# Mutating a nanobody against a fungal DRBM protein

The target was a DRBM domain-containing protein from Peniophora sp. CBMAI 1063.

Target sequence: MSSEYQEGIDYIMLLNNNLGRTRQLQGFQWQLTQNGPPNAPVHHAIALLNGQVIGHSEGKSRNAAKRRAAFFALVHLRHL

Starting nanobody, numbered sequentially rather than by an antibody scheme: EVQLVESGGGLVRAGGSLRLSCAASLRTGSLRHYVMGWFRQDPGKEREFVAAIVWSIGTTSYPDSVKGRFTISKDNARNAVYLQMNNLKPEDTAVYYCAVIDFSRASSTVTYYWGQGTQVTVSS

Predicted complex (target, then binder):
Amino acid sequence: MSSEYQEGIDYIMLLNNNLGRTRQLQGFQWQLTQNGPPNAPVHHAIALLNGQVIGHSEGKSRNAAKRRAAFFALVHLRHL
Amino acid sequence: EVQLVESGGGLVRAGGSLRLSCAASLRTGSLRHYVMGWFRQDPGKEREFVAAIVWSIGTTSYPDSVKGRFTISKDNARNAVYLQMNNLKPEDTAVYYCAVIDFSRASSTVTYYWGQGTQVTVSS
């Protein structure tokens, strides 16, 4: 798997597929929050597996934060 | 790039409490993009996740084994995290490691920085 983030890749789908293949979906959850001013919100995505943070990112939108957090989660899962 | 110093371990009876501390020293930058947390390890076993806090927003998380008994908190001014451990059980006996987890790199690695560990022993 490539070691760098690529904008065109659906990391959220890839993460779900990996968690399904490894039977870890039941222990997985997203925590999604935002802060910052209303005209420039900062969205946060936290990927949790059995309570452990395996991915985290910020983004200009909810999905942008989720995509990058999913990339980090995939890196974590491949290297553990 | 990040140095971590743990303290607060020791010997305690079952049902007792301990508070662990971990101070982070950064050569440059801040903890803004980091997750800090605690892991523990019994001899001959894999390192087990215990608690985490997302530095920028203060969100905390725990596995079921410690939820309700352990609380992680942070002190922004001291770049420190604390683990309050209540109602301790013999199975909580382990070396506890402070960790900083760097999710800010767009590379193939998620970087962990580890402290040297502090022993917690819970006698029955």

All structures, and all gains, losses and neutral effects, were estimated by computation rather than measured.

## 1. F103->V

F103->V, in the binder's CDR3 loop, was predicted to weaken binding greatly. The phenylalanine had rested against target strand residues V53, I54, G55 and H56 and reached F72 on a target helix. With valine, no reliable bound arrangement emerged, probably because the short side chain could not span strand and helix. The starting design remained the running best.

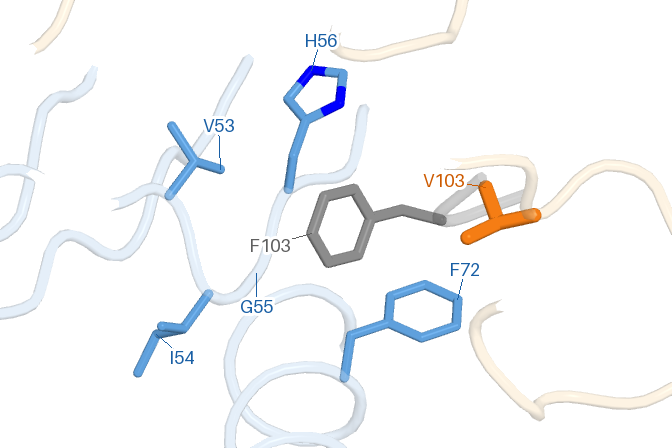
F103->V laid onto the earlier pose, with the old side chain gray, the new one orange and target V53, I54, G55, H56 and F72 blue. The close-ups each come from a single predicted structure, whose polar contacts are dashed; the description keeps to bonds found in a majority of the models.

## 2. S61->T + F103->V + R105->E

This combination was computed to be highly unfavorable. S61 in CDR2 had hydrogen-bonded to the backbone of target G51, while R105 in CDR3 had only grazed target F72. The variant could not be placed with confidence. Since F103->V alone had done the same, little could be learned about the other mutations.

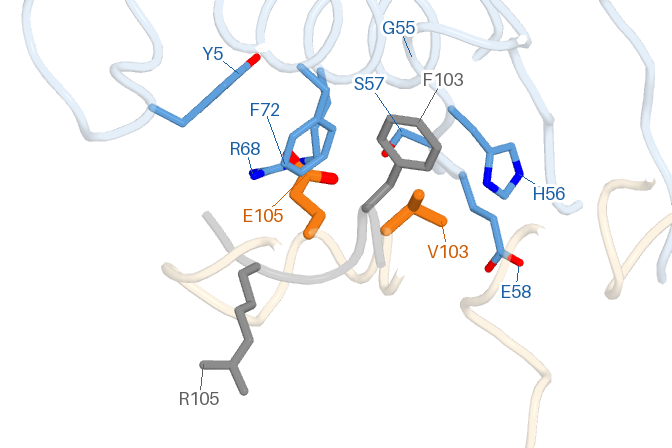
F103->V + R105->E laid onto the earlier pose, near target H56, E58, R68 and F72.

## 3. T109->L

T109->L in CDR3 left predicted binding essentially unchanged and was not kept. Threonine had brushed target V75, and leucine found no lasting partner. Extra hydrophobic surface apparently offered little at a position that did not bury it against the target.

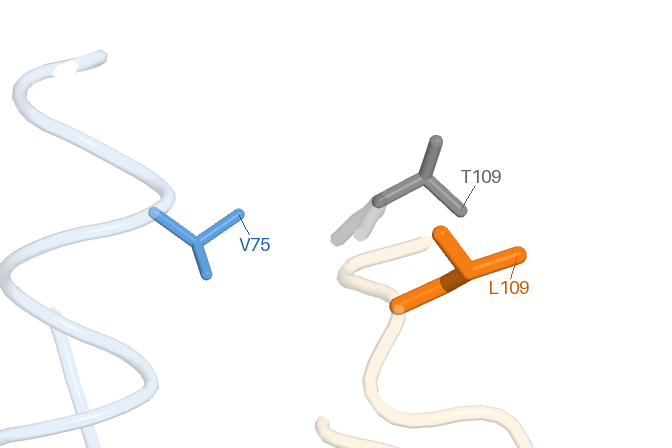
T109->L beside target V75.

## 4. R32->Y

R32->Y in CDR1 was predicted to strengthen binding, and the variant became the running best. Arginine had formed a salt bridge with target E58, whereas tyrosine made only light contact with target N35 and E58. Nearby, binder V35 gained a contact with target H56.

An exposed salt bridge can be worth little, because both charges also interact well with water. Trading this one for closer packing of the loop may explain the gain.

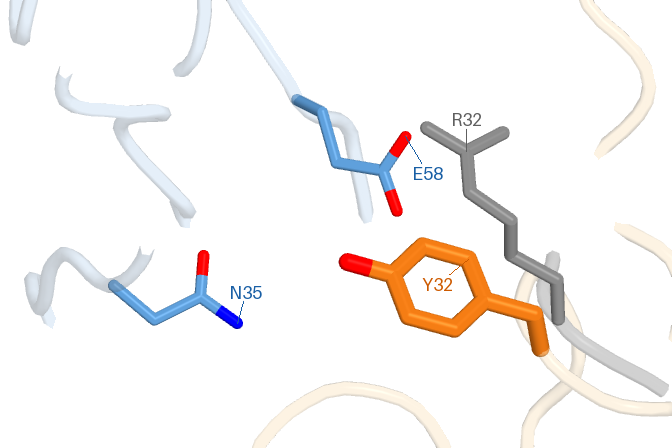
R32->Y with target N35 and E58.

## 5. F103->V

Repeated with Y32 in place, F103->V was again computed to be strongly unfavorable. Without the ring against target V53 through H56 and F72, the nanobody had no well-defined placement. The gain in CDR1 evidently could not cover this loss in CDR3.

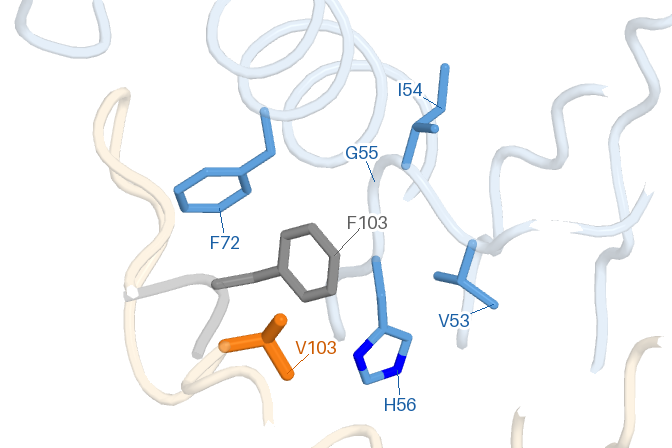
F103->V superimposed on the earlier pose, with target V53 through H56 and F72.

## 6. Y32->W + V35->S + S61->V

Together, these mutations were predicted to weaken binding severely. In CDR1, Y32 had lain loosely by target N35 and E58, and V35 against target V53 and H56. In CDR2, S61 had bonded to the backbone of target G51.

No convincing complex remained. Serine at 35 reduced nonpolar surface and valine at 61 removed a hydroxyl, so either could have hurt, but neither was separated from the other or from the larger ring at 32.

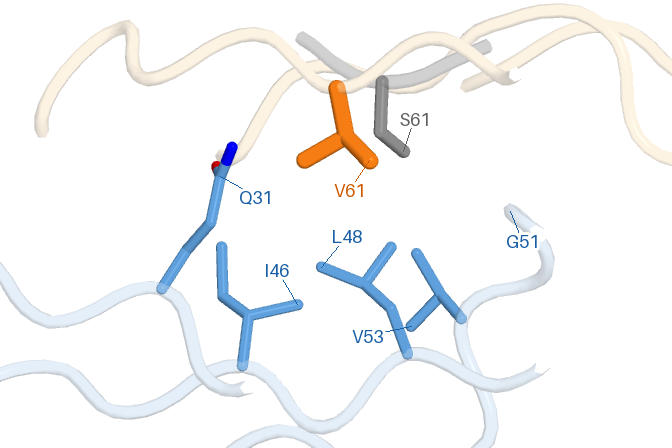
S61->V among target Q31, I46, L48, G51 and V53.

## 7. H33->Y + V35->F + S56->V

The computed effect of this variant was very unfavorable. Binder H33 in CDR1 had hydrogen-bonded to target E58, and binder V35 had met target V53 and H56. S56 in CDR2 had skimmed target N35, H44 and E58. The binding mode became uncertain, perhaps because larger rings crowded CDR1 against the target's sheet, though no single mutation could be blamed.

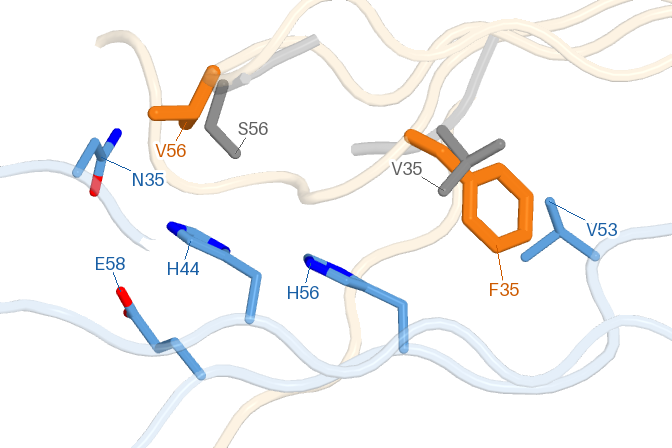
V35->F + S56->V with target N35, H44, V53, H56 and E58.

## 8. Y32->N + V35->S + S56->Y

This set was predicted to weaken binding sharply. It removed the binder's ring near target N35 and E58, put a polar group opposite target V53 and H56, and added bulk near target H44. No dependable complex was obtained. V35->S was shared with variant 6, which made it a suspect, but it was never tested alone.

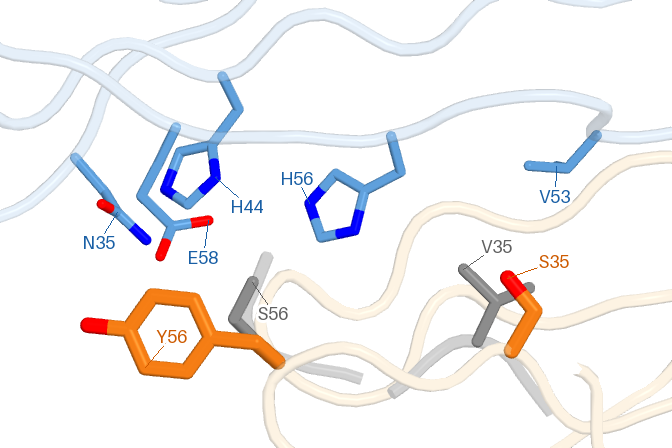
S56->Y + V35->S near target N35, H44, V53, H56 and E58.

## 9. F103->W + S104->D

This CDR3 pair was computed to be roughly neutral, so the running best stood. Tryptophan covered the same target residues as phenylalanine, V53 through H56 and F72. Aspartate at 104, like serine, scarcely reached target F72. The contrast with valine suggested that position 103 needed a broad side chain, and that either aromatic ring could serve.

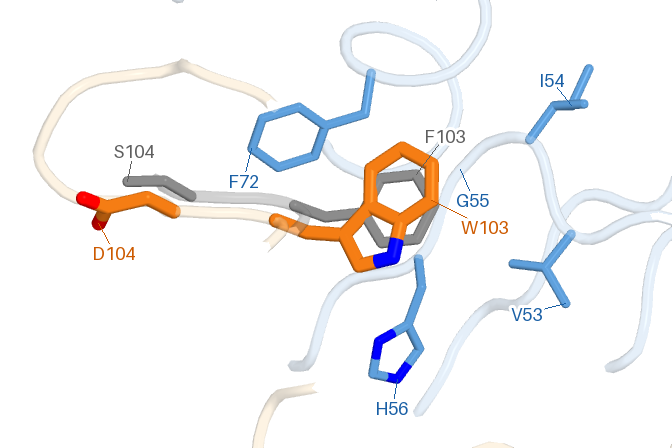
F103->W + S104->D against target V53 through H56 and F72.

## 10. S104->A + S107->A + T109->V

These CDR3 mutations were together predicted to strengthen binding and were carried forward. Residue 104 stayed in faint contact with target F72, residue 107 lost its faint contact there, and residue 109 shifted from the edge of target V75 to the edge of F72. Elsewhere, binder Y32 gained a hydrogen bond to target N35, and binder S61 settled against target G51.

Each mutation removed a hydroxyl, but none built a substantial contact. The benefit may therefore have come indirectly, through the shape of the loop.

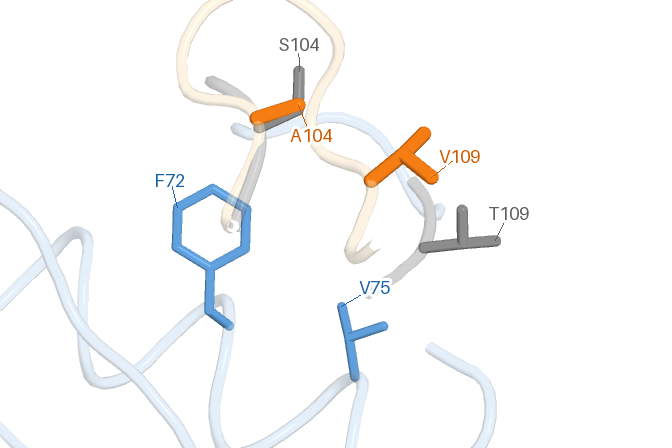
S104->A + T109->V beside target F72 and V75.

## 11. F103->I

F103->I was computed to be unfavorable. Isoleucine held on to target V53, I54 and G55 but no longer reached H56 or F72. In CDR1, H33 lost its hydrogen bond to target E58, V35 lost target H56, and Y32 switched its bond from target N35 to E58.

New contacts of binder S61 with target L48 and binder V110 with target H76 did not compensate. Hydrophobicity alone seemed insufficient at 103 without the reach of a ring.

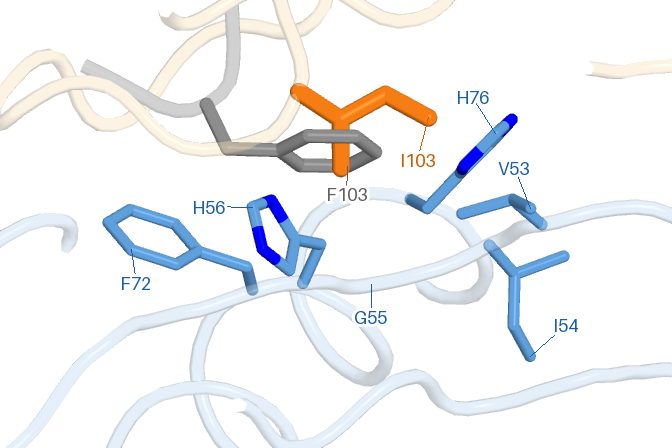
F103->I with target V53 through H56, F72 and H76.

## 12. S108->W

S108->W in CDR3 was predicted to strengthen binding and joined the running best. Serine had touched target E4 and F71 and hydrogen-bonded to the backbone of target Y5. Tryptophan gave up that bond but spread across target E4, Y5, R68, F71 and F72.

Binder R105 exchanged a backbone hydrogen bond to target R68 for packing against F72. Binder V110 gained contact with target V75, and binder Y112 bonded to target Q52. The large indole probably suited the aromatic and long side chains where the target's N-terminal loop met its helix.

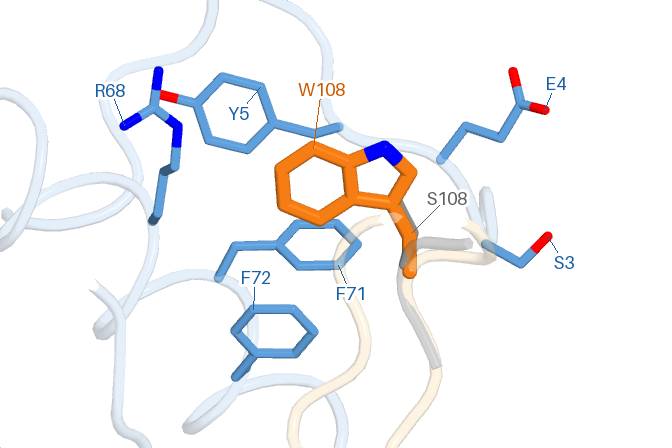
S108->W among target S3, E4, Y5, R68, F71 and F72.

## 13. S61->K + F103->M + A104->F

This variant was computed to be deeply unfavorable. A long lysine replaced the serine bonded to target G51, flexible methionine replaced the ring spanning target V53 through H56 and F72, and a bulky ring appeared where alanine had just reached F72. The nanobody's position could no longer be assigned reliably, and any of these changes might have contributed.

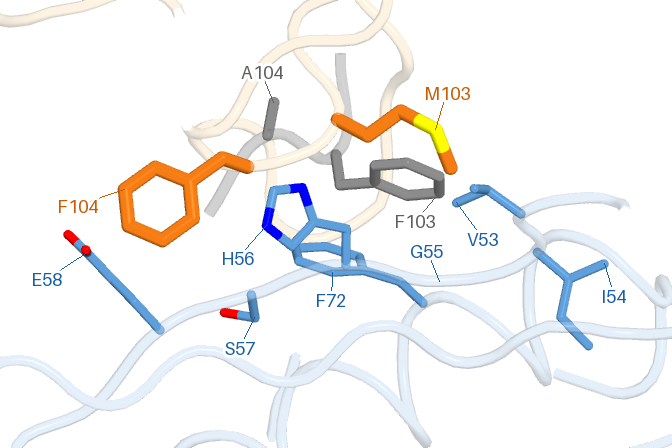
F103->M + A104->F near target V53 through E58 and F72.

## 14. A104->S + V109->T

Restoring these two starting residues in CDR3 was computed to be favorable, giving a new running best. Both positions only grazed target F72 before and after, and binder R105 lost a hydrogen bond to the backbone of target E58. The contacts did not explain the gain.

Only S107->A now survived from variant 10. That did not prove it had caused the earlier improvement, since W108 had arrived in between and might have changed what its neighbors preferred.

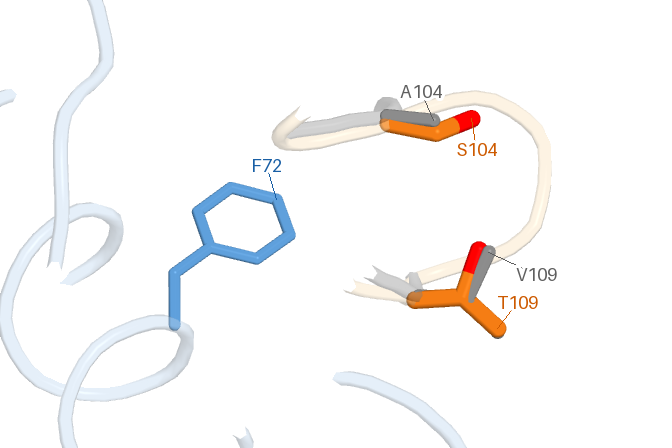
A104->S + V109->T beside target F72.

## 15. V35->M + F103->L

V35->M + F103->L was predicted to weaken binding drastically. Both original residues, one in CDR1 and one in CDR3, had leaned on target V53 and H56, so the variant altered the same patch from two loops. No trustworthy arrangement resulted. A longer chain at 35 apparently could not stand in for the ring at 103 and may have added crowding.

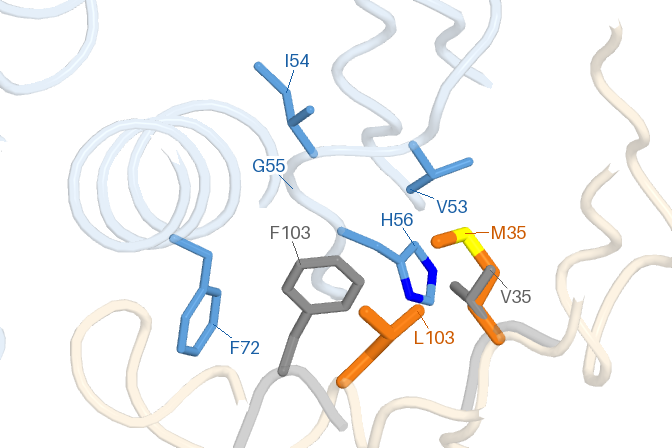
V35->M + F103->L laid onto the earlier pose, with target V53 through H56 and F72.

## 16. F103->W + W108->Y

These aromatic exchanges in CDR3 were computed to be highly unfavorable. W103 retained the target partners of phenylalanine. Y108 kept target Y5 and F71 and hydrogen-bonded to R68, but no longer packed against E4, R68 or F72. Binder R105 also lost its packing with target R68 and F72, as did binder S61 with target G51.

Because W103 had been tolerated in variant 9, the smaller ring at 108 was the likelier cause, although the different background left this unproven.

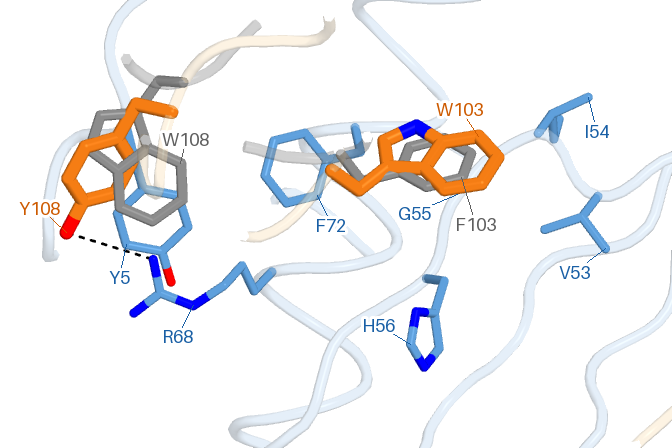
F103->W + W108->Y with target Y5, V53 through H56, R68 and F72.

## 17. Y112->L

Late in CDR3, Y112->L was predicted to weaken binding. Tyrosine had hydrogen-bonded to target Q52 and H76 while lying against H76. Leucine kept only a glancing contact with H76, and binder S61 lost its packing against target G51. This polar edge seemed to reward a ring with a hydroxyl, and leucine offered neither.

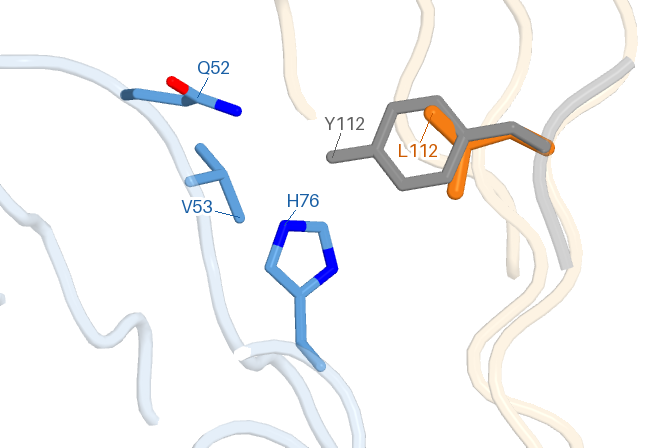
Y112->L near target Q52, V53 and H76.

## 18. F103->L + Y112->N

The computed effect of this pair was strongly unfavorable. It removed both the CDR3 ring covering target V53 through H56 and F72 and the one engaging target Q52 and H76, leaving no clear binding mode. Their shares could not be separated, but the result agreed with earlier single mutations at each position.

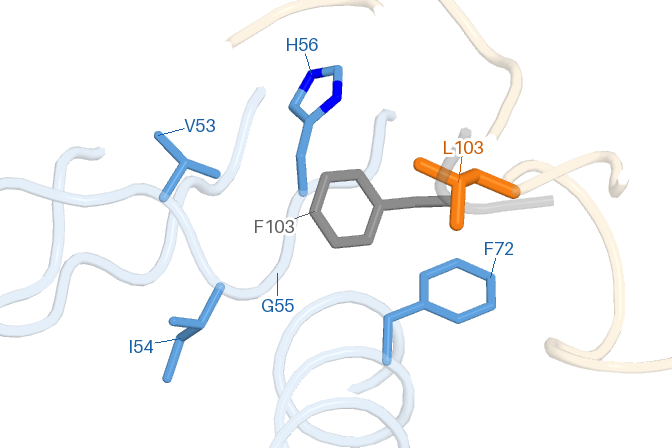
F103->L against target V53 through H56 and F72.

## 19. V54->A

V54->A in CDR2 was predicted to weaken binding and was not kept. Valine had sat against target I46 and H56, whereas alanine hardly reached I46. Binder T59 also lost contact with I46. Trimming the side chain probably left this hydrophobic spot on the target's sheet poorly covered.

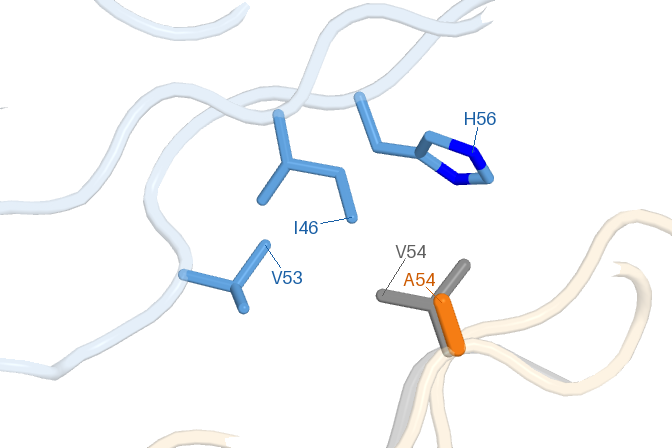
V54->A with target I46, V53 and H56.

## The final design and what the predictions favored

The overall best was variant 14, which differed from the start by R32->Y + S107->A + S108->W. It was predicted to bind far more strongly than the starting nanobody, with a confidently modelled interface.

Final sequence: EVQLVESGGGLVRAGGSLRLSCAASLRTGSLYHYVMGWFRQDPGKEREFVAAIVWSIGTTSYPDSVKGRFTISKDNARNAVYLQMNNLKPEDTAVYYCAVIDFSRAAWTVTYYWGQGTQVTVSS

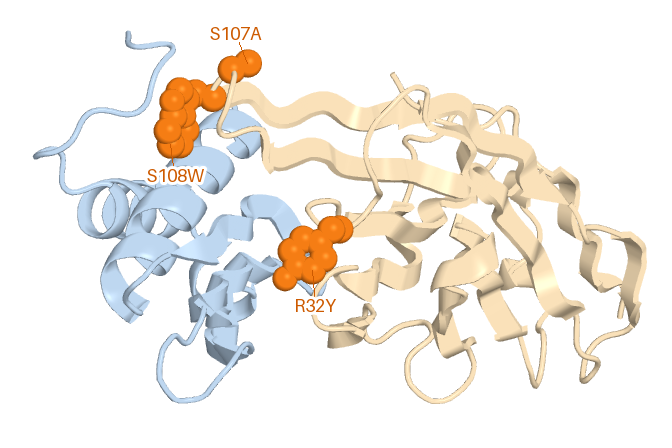
The whole final complex, with the target pale blue, the binder pale orange and side chains that differ from the start as orange spheres.

The predictions favored large aromatics in CDR3. Binder F103 bridged the target's V53 to H56 strand and F72, with tryptophan tolerated there in one background. Binder W108 covered target E4, Y5, R68, F71 and F72, and binder Y112 supplied a ring and hydrogen bonds at target Q52 and H76. Binder R105 and V110 added packing along the helix.

Along the target's sheet, the favored design kept compact hydrophobic residues at binder V35 and V54, and hydrogen bonds from binder H33 to target E58 and binder S61 to target G51. Of these, only V54 was tested alone. Tyrosine was preferred to arginine at binder position 32, despite the lost salt bridge.

The predictions argued against replacing the rings at 103 and 112 with aliphatic side chains, shrinking 54 or 108, and, less certainly, changing the size or polarity of 35 and 61. Added bulk was favorable at 108, where it met a broad target surface, and neutral at 109, where it found no partner.